# Shaping a nanobody for the Ig-like domain of alpha-protein kinase 3

A site built largely from β-strands poses a mixed chemical problem: nonpolar side chains, charges and exposed backbone lie close together, and a binder must repay the cost of stripping water from any polar group it covers. Here the target is the Ig-like domain of human alpha-protein kinase 3, and the binder is a 121-residue nanobody. All structures and binding effects below are computed predictions, not experimental findings.

Target sequence: PQVIRKIRVEQFPDASGSLKLWCQFFNILSDSVLTWAKDQRPVGEVGRSAGDEGPAALAIVQASPVDCGVYRCTIHNEHGSASTDFCLS

Starting nanobody: QVQLQESGGGLVQAGGSLRLSCAASGTDTRYAAWGWYRQAPGKEREFVAAIYARGTADYADSVKGRFTISRDNAKNTVYLQMNSLKPEDTAVYYCAVFIPRRGSLNADDYWGQGTQVTVSS

Structure prediction before any mutation:
């Protein structure tokens, strides 16, 4: 798998202060697992079917200074792994 | 009272192998993630490996291909198999367990006391 879109951040339109981190991978030839880490600490894991190249997203509800850190999304399958990082400040 | 106990550290020659274990008590770890971290004297603690609830593993570049993380949910235990050890791997190794909290990305994390690994050349 390969990174097609590095992590970017968007605000939710509901003015809640919540953020969405999202990225996108392609060349997903087999069933895969996406993992999310914050400051090298595991925070999430989700399965992804072969061929599903849609956005991968992580929501931060009502973001605050404690949510600052380095976020990483990685996709894993039998063909390898790819990752992208983002420093949220 | 969540408690973590590391074991398996010691002195080994370069090129050798060690297997670290970390057993948790006082919590359910079936849905948790685990990590191994290390700290050499005078350096910051660094990530070594993580294993997620579904068994997905992730590794620092410096250990890929040499170290393997695994878990045994029935024993509430995580393992780190360390092969082809180098003097640069010398450090105190800490295990951590990350218990998910509902509605938050900030898991409750618990840490062991550490086990010394020394690799001589």
């Amino acid at each position: 798998p390969q990174v097609i879109r590095k992590i970017r951040v968007e605000q939710f339109p509901d003015a809640s202060g919540s953020l969405k981190l999202w990225c996108q991978f392609f060349n997903i030839l087999s069933d895969s697992v996406l993992t999310w880490a914050k400051d090298q600490r595991p925070v999430g894991e989700v399965g992804r079917s072969a061929g599903d190249e849609g956005p991968a997203a992580l929501a931060i509800v009502q973001a605050s200074p404690v949510d600052c850190g380095v976020y990483r999304c990685t996709i894993h399958n039998e063909h390898g792994s790819a990752s992208t990082d983002f420093c949220l400040s | 009272q969540v408690q973590l106990q590391e074991s398996g550290g010691g002195l080994v020659q370069a090129g050798g192998s060690l297997r670290l274990s970390c057993a948790a008590s006082g919590t359910d770890t079936r849905y948790a993630a685990w990590g191994w971290y290390r700290q050499a004297p005078g350096k910051e603690r660094e990530f070594v490996a993580a294993i997620y609830a579904r068994g997905t593993a992730d590794y620092a570049d410096s250990v890929k291909g040499r170290f393997t993380i695994s878990r045994d949910n029935a024993k509430n235990t995580v393992y780190l198999q360390m092969n082809s050890l180098k003097p640069e791997d010398t450090a105190v190794y800490y295990c951590a367990v990350f218990i998910p909290r509902r509605g938050s990305l900030n898991a409750d994390d618990y840490w062991g006391q550490g086990t010394q690994v020394t690799v001589s050349s």

Residues are numbered sequentially along each chain, not by an antibody scheme. At the start, the binder's CDR2 lies against target Thr35, Glu45 and His76, its framework meets target Gln40, and its CDR3 reaches target Arg41, Pro42, Leu58 and Ile60. Every swap is in the binder, and each mutant is compared with the parent, the best design up to that point.

## 1. N106Q

Should N106Q be adopted, the target is predicted to be held about as tightly. In CDR3, Asn106 hydrogen-bonds to target Lys38. The longer glutamine gives up that bond and only grazes target Val66 and Asp67, apparently at little cost. The parent stays.

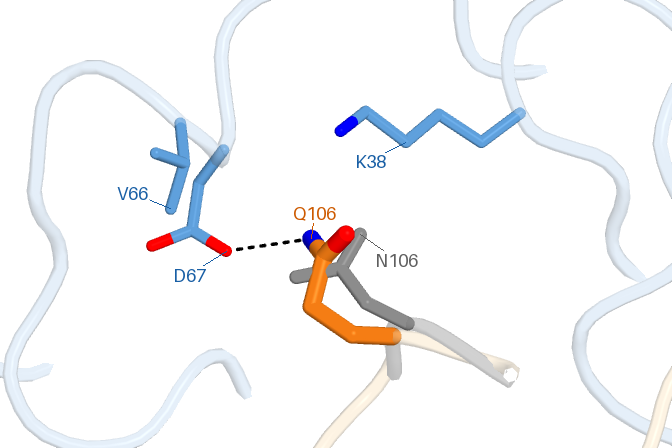
N106Q near target Lys38, Val66 and Asp67, with the old side chain gray, the new one orange and target residues blue. Dashes in these pictures mark polar contacts in a single prediction; the text counts only contacts that most of the models share.

## 2. S104T

Status of S104T: predicted affinity is roughly unchanged. Neither serine nor threonine makes lasting contact with the target from this CDR3 position, so the added methyl probably has nothing to cover. Ser104 remains.

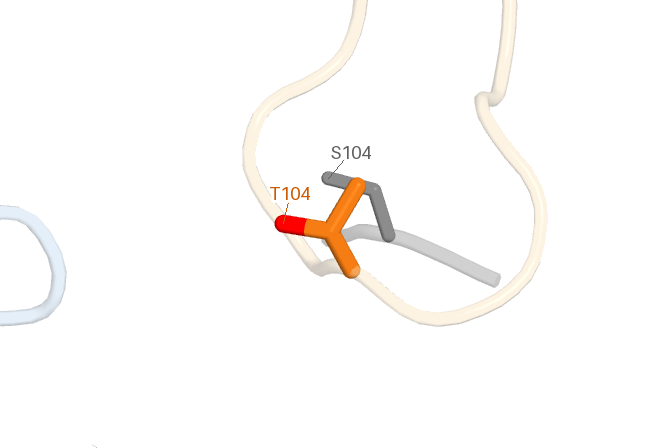
S104T, with no target residue close enough to draw.

## 3. Y52W

With Y52W installed, the model expects an equivalent binder. Tyr52 in CDR2 lies against target Thr35, Pro42, Gly44 and Glu45 and hydrogen-bonds to the Trp36 backbone. Tryptophan covers much the same surface and adds a bond to the target's Gly44 backbone.

Nearby, binder Ala50 gains target Pro42, while binder Thr56 and Asp58 lose target Val33 and His76, respectively. Gains and losses may cancel, and tyrosine is kept.

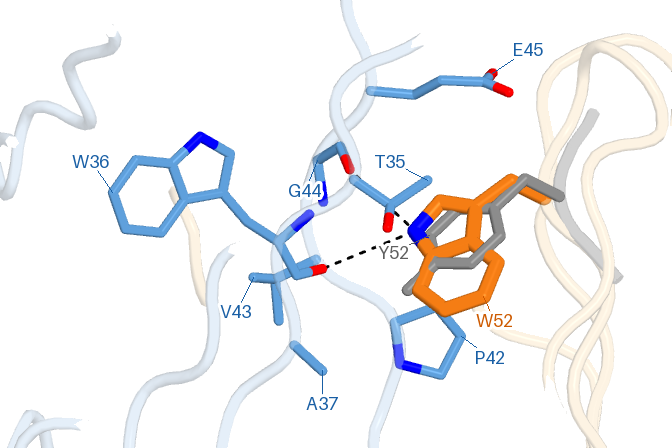
Y52W beside target Thr35, Trp36, Pro42, Gly44 and Glu45.

## 4. D58Y

Should D58Y be adopted, the target is expected to be held more weakly. Asp58 in CDR2 rests against target His76. The mutant cannot be placed reliably on the target, so contacts do not explain the loss, though the ring may be too bulky here. The swap is dropped.

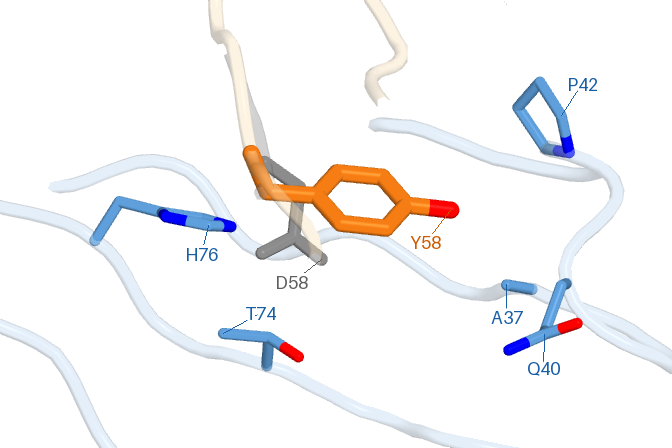
D58Y near target Gln40, Pro42, Thr74 and His76.

## 5. R54K/A57L/F98A

Status of R54K/A57L/F98A: predicted affinity falls below the parent's. In CDR2, Arg54 contacts target Glu45 and bonds to it through the binder's backbone, while Ala57 skims target His76. Phe98 in CDR3 covers target Arg41 and Pro42.

The mutant's binding geometry is uncertain. Removing the ring is a plausible cost, but the three swaps cannot be separated, and none is kept.

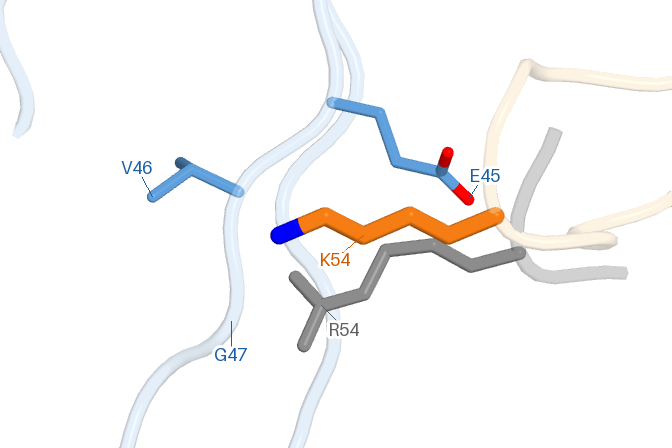
R54K beside target Glu45, Val46 and Gly47.

## 6. T56I

With T56I installed, the model expects a superior binder. Thr56 in CDR2 sits against target Val33, Thr35 and His76 and hydrogen-bonds to Glu45. Isoleucine loses the bond but keeps the other contacts, and its larger nonpolar surface probably suits the valine and the threonine methyl.

Binder Arg54 now forms a salt bridge with target Glu45 and reaches Val33, which may compensate for the lost bond. Binder Ala50 gains target Pro42, while Tyr52 and Asp58 ease off target Gly44 and His76, respectively. This mutant becomes the parent.

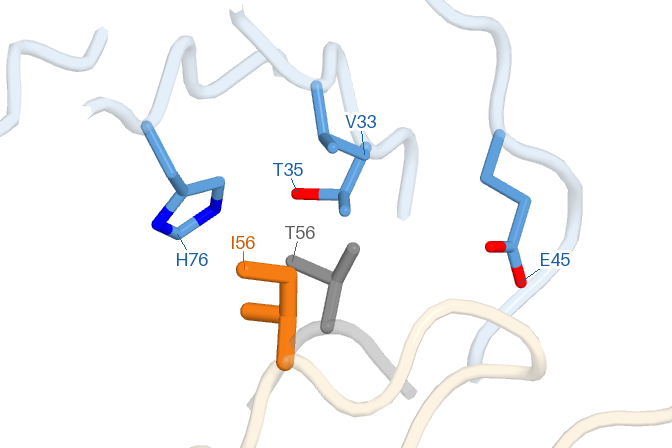
T56I among target Val33, Thr35, Glu45 and His76.

## 7. D109E

Should D109E be adopted, the predicted grip on the target stays about the same. Either acid forms a salt bridge from CDR3 to target Arg41, whose flexible side chain can presumably meet both lengths. Asp109 stays.

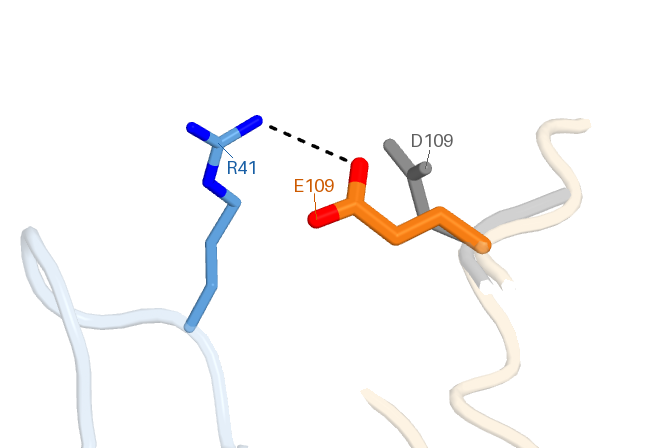
D109E beside target Arg41.

## 8. G103T

Status of G103T: computed affinity is essentially retained. Neither residue engages the target steadily. This part of CDR3 seems to tolerate a branched side chain without profiting from it, so glycine remains.

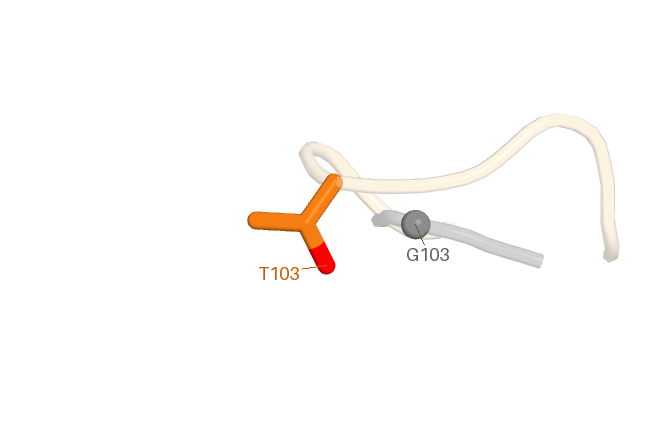
G103T, with no target residue within drawing range.

## 9. F98L

With F98L installed, the model expects an inferior binder. Phe98 lies against target Arg41 and Pro42, whereas leucine only brushes the proline. Binder Tyr37 also loses its hydrogen bond to the target's Gln40 backbone, although binder Leu105 gains contact with target Ile60.

A flat aromatic face suits both arginine and proline, so greasiness alone is probably not enough here. Phenylalanine stays.

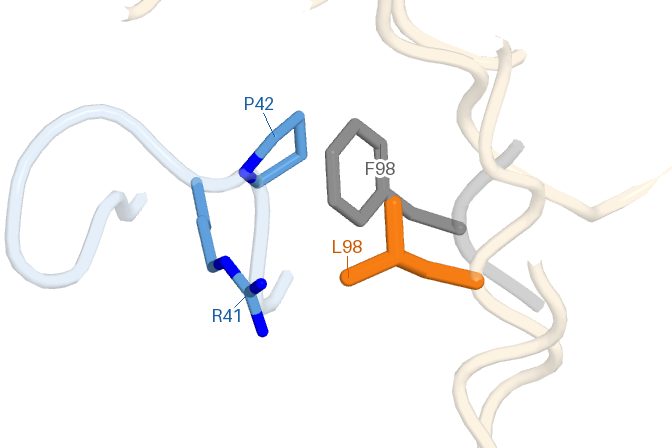
F98L against target Arg41 and Pro42.

## 10. A33L/F98E/N106F

Should A33L/F98E/N106F be adopted, the target is predicted to be held far more weakly. In the parent, Ala33 of CDR1 touches target Pro42, Phe98 covers target Arg41 and Pro42, and Asn106 now sits loosely by target Val43 and Asp67.

No dependable pose emerges for the mutant. Losing Phe98 fits the previous result, but blame cannot be assigned to one swap. The parent stands.

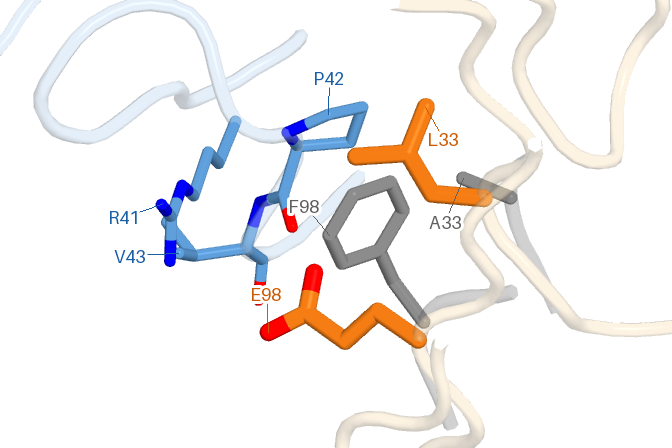
F98E and A33L near target Arg41, Pro42 and Val43, with the mutant laid onto the parent's pose.

## 11. I56H

Status of I56H: predicted affinity is diminished. Histidine touches and hydrogen-bonds to target His76 but abandons the Val33 and Thr35 contacts that isoleucine makes. As with threonine, a polar bond here seems worth less than nonpolar coverage. Ile56 stays.

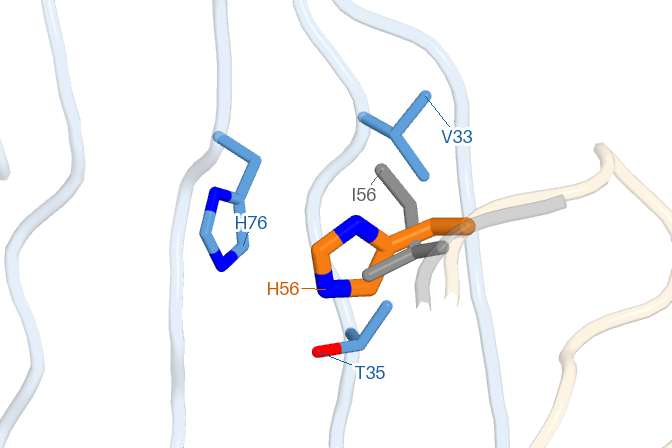
I56H near target Val33, Thr35 and His76.

## 12. N106Q

With N106Q installed on the parent carrying Ile56, the model expects a stronger binder. Asn106 only skirts target Val43 and Asp67. Glutamine lies against target Ile60 and hydrogen-bonds to Asp67 and the Val61 backbone, probably thanks to its extra methylene.

More of CDR3 engages too: Gly103 forms a backbone-to-backbone bond with target Ala59, and Leu105 gains target Leu21 and Ile60. The same swap was neutral in mutant 1, so its value appears to depend on the background. It is carried forward.

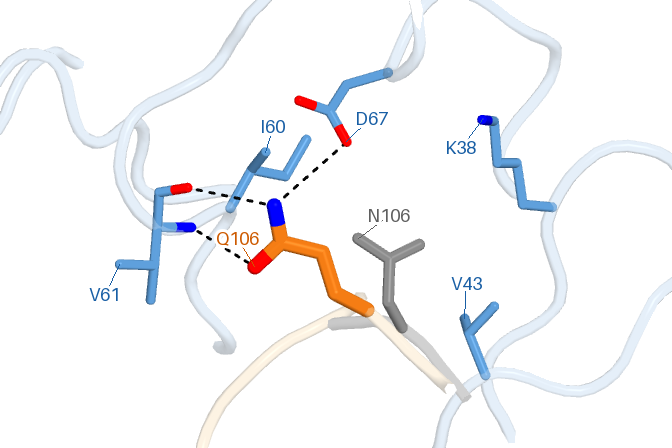
N106Q among target Lys38, Val43, Ile60, Val61 and Asp67.

## 13. F98D

Should F98D be adopted, a far weaker hold on the target is expected. Aspartate forms a salt bridge with target Arg41 but gives up the ring's cover of Arg41 and Pro42. Binder Asp109 moves closer against that arginine, while binder Tyr37, Gly103 and Leu105 lose their links to target Gln40, Ala59 and Leu21, respectively.

An added charge pair seems a poor substitute for a ring that may help seat the wider interface. Phe98 remains.

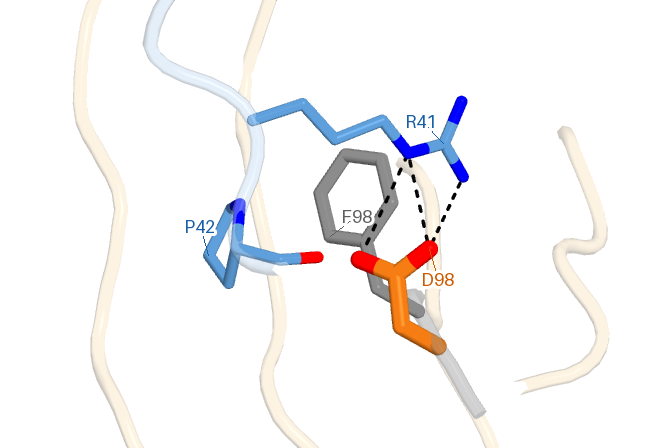
F98D beside target Arg41 and Pro42.

## 14. I56T/F98Y/Q106L

Status of I56T/F98Y/Q106L: predicted affinity drops sharply, and the mutant is set aside. The swaps reverse the earlier gain at 56, add a hydroxyl to the ring over target Arg41 and Pro42, and remove the amide that bonds to target Val61 and Asp67. The pose is too uncertain to interpret, and tyrosine at 98 cannot be judged separately.

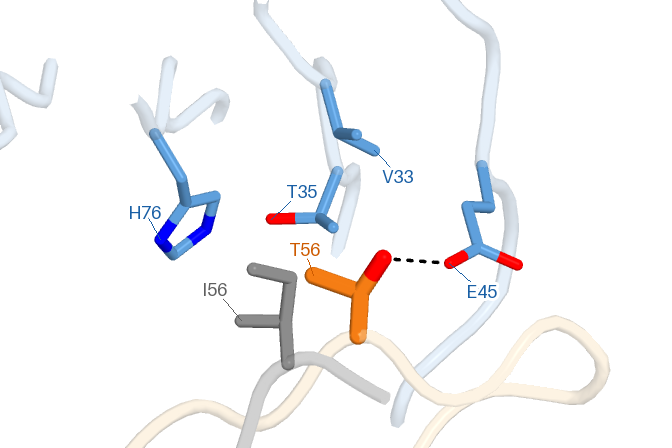
I56T near target Val33, Thr35, Glu45 and His76.

## 15. Y52H

With Y52H installed, the model expects a much poorer binder. In this parent, Tyr52 touches target Thr35, Pro42 and Glu45, and the smaller histidine no longer reaches Glu45. Binder Ile56 loses target Thr35, and the distant links from binder Gly103 to target Ala59 and binder Leu105 to target Leu21 disappear. A large ring may set how the whole nanobody sits, and tyrosine is kept.

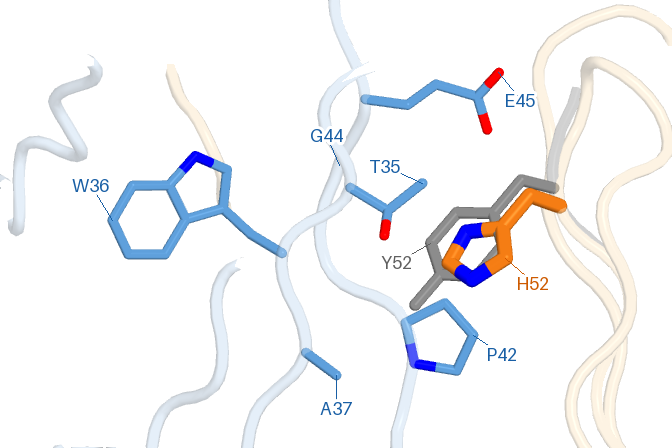
Y52H near target Thr35, Trp36, Pro42, Gly44 and Glu45.

## 16. Y52R

Should Y52R be adopted, the target is predicted to be held much more weakly. Arginine keeps target Thr35 and Pro42 and hydrogen-bonds to the Trp36 and Gly44 backbone, but loses contact with Glu45 despite their opposite charges. Binder Ile56, Gly103 and Leu105 suffer the same losses as with histidine.

Tryptophan made the same backbone bonds and held level in mutant 3, which suggests that broad aromatic surface is what counts. Tyr52 stays.

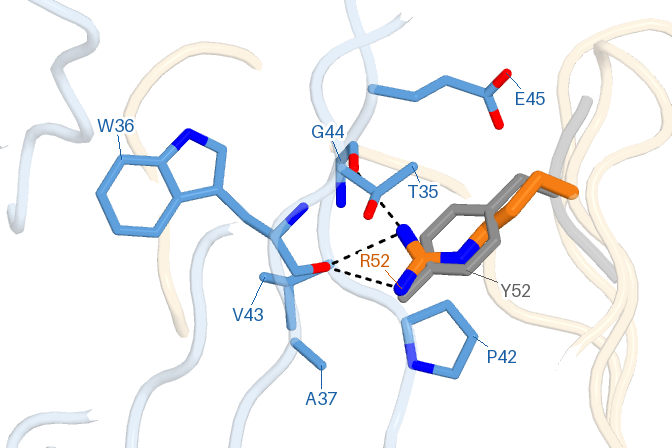
Y52R near target Thr35, Trp36, Pro42, Gly44 and Glu45.

## 17. A33L/S104T/D109E

Status of A33L/S104T/D109E: predicted affinity improves on the parent's. Ala33 touches only target Pro42, whereas leucine extends along Val43 and Gly44. Glu109 keeps the salt bridge to target Arg41 and also lies against it. Thr104, like serine, only skims target Val43, Leu58, Ala59 and Val61. Binder Pro100 gains target Val43, and binder Arg54 loses target Val46.

Extra nonpolar coverage is a plausible cause. S104T and D109E were neutral alone, but on earlier parents, and A33L is never tested singly, so the credit belongs to the set. All three are carried forward.

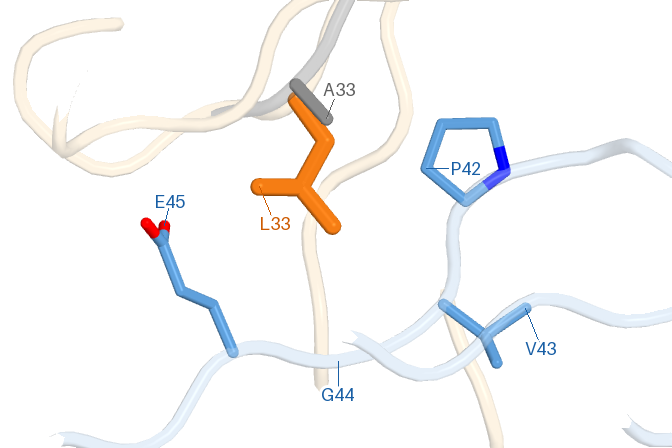
A33L along target Pro42, Val43, Gly44 and Glu45.

## 18. L33S/P100Q/Q106G

With L33S/P100Q/Q106G installed, the model expects a far inferior binder. Ser33 keeps only target Pro42, Gln100 in CDR3 trades proline's close contact with target Val43 for a glancing one, and Gly106 loses target Ile60 and the bonds to Val61 and Asp67.

Binder Gly103 releases target Ala59, and Leu105 releases target Leu21 and Trp36, while Arg54 regains target Val46. Any of the swaps could contribute, and none is kept.

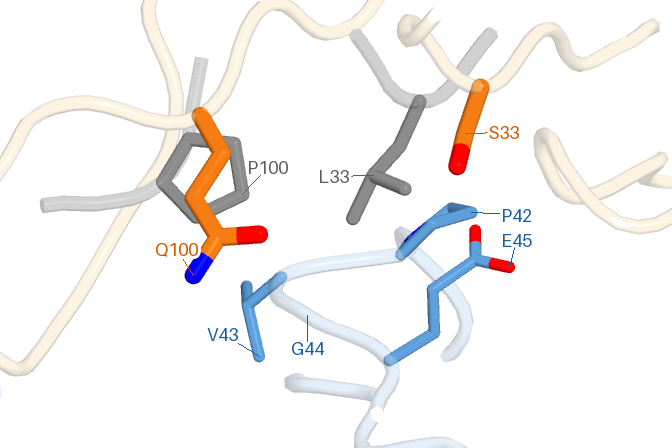
L33S and P100Q near target Pro42, Val43, Gly44 and Glu45.

## 19. L105I

Should L105I be adopted, the computed hold on the target weakens. Leu105 in CDR3 nestles among target Leu21, Trp36, Val43, Leu58, Ile60 and Tyr71, with a backbone bond to Ala59. Isoleucine keeps all of this except Leu21. Binder Pro100 loses target Val43, though Gln106 gains contact with target Val61.

Branching nearer the backbone probably fills the hydrophobic pocket less fully. Leucine stays.

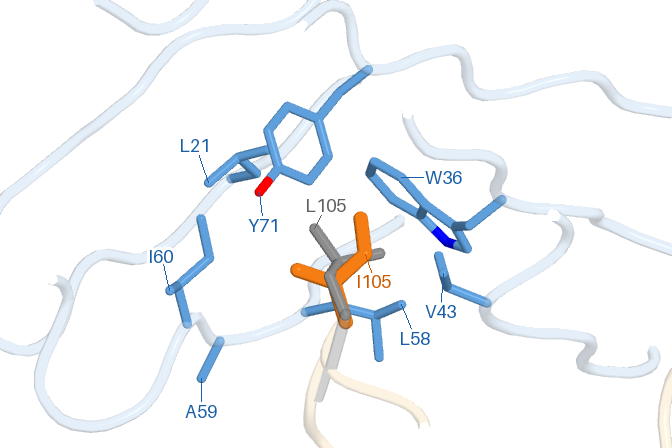
L105I among target Leu21, Trp36, Val43, Leu58, Ala59, Ile60 and Tyr71.

## The resulting design

The best design is mutant 17, which carries A33L/T56I/S104T/N106Q/D109E. It is predicted to bind far better than the starting nanobody, and its interface is modelled with confidence.

Final sequence: QVQLQESGGGLVQAGGSLRLSCAASGTDTRYALWGWYRQAPGKEREFVAAIYARGIADYADSVKGRFTISRDNAKNTVYLQMNSLKPEDTAVYYCAVFIPRRGTLQADEYWGQGTQVTVSS

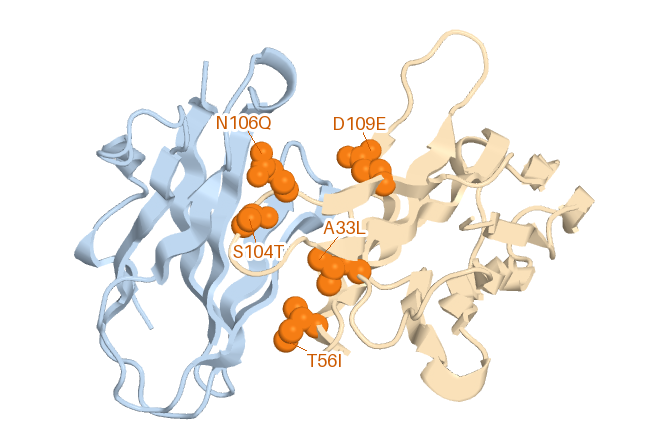
The final complex, with the target pale blue, the binder pale orange and side chains that differ from the start as orange spheres.

## What this target wants

The predictions favor aromatic cover around target Pro42: a large ring at binder position 52, tyrosine or tryptophan, and phenylalanine at 98, which also covers target Arg41. They favor isoleucine at 56 against target Val33, Thr35 and His76, and leucine at 105 in the pocket reaching to target Leu21. Binder Leu33 and Pro100 add contact with target Val43, though neither is tested alone.

Polar groups complete the modelled interface. Glutamine at 106 bonds to target Val61 and Asp67 in the Ile56 background, and either acid at 109 pairs with target Arg41. Binder Arg54 pairs with target Glu45, while Tyr37 and the CDR3 backbone bond to the target's main chain. Positions 103 and 104 tolerate threonine in the parents tested.

The predictions argue against tyrosine at 58, isoleucine at 105, and smaller or charged replacements for the rings at 52 and 98. Above all, they warn against giving up well-fitted nonpolar surface at 52, 56 or 98 to gain a hydrogen bond or salt bridge.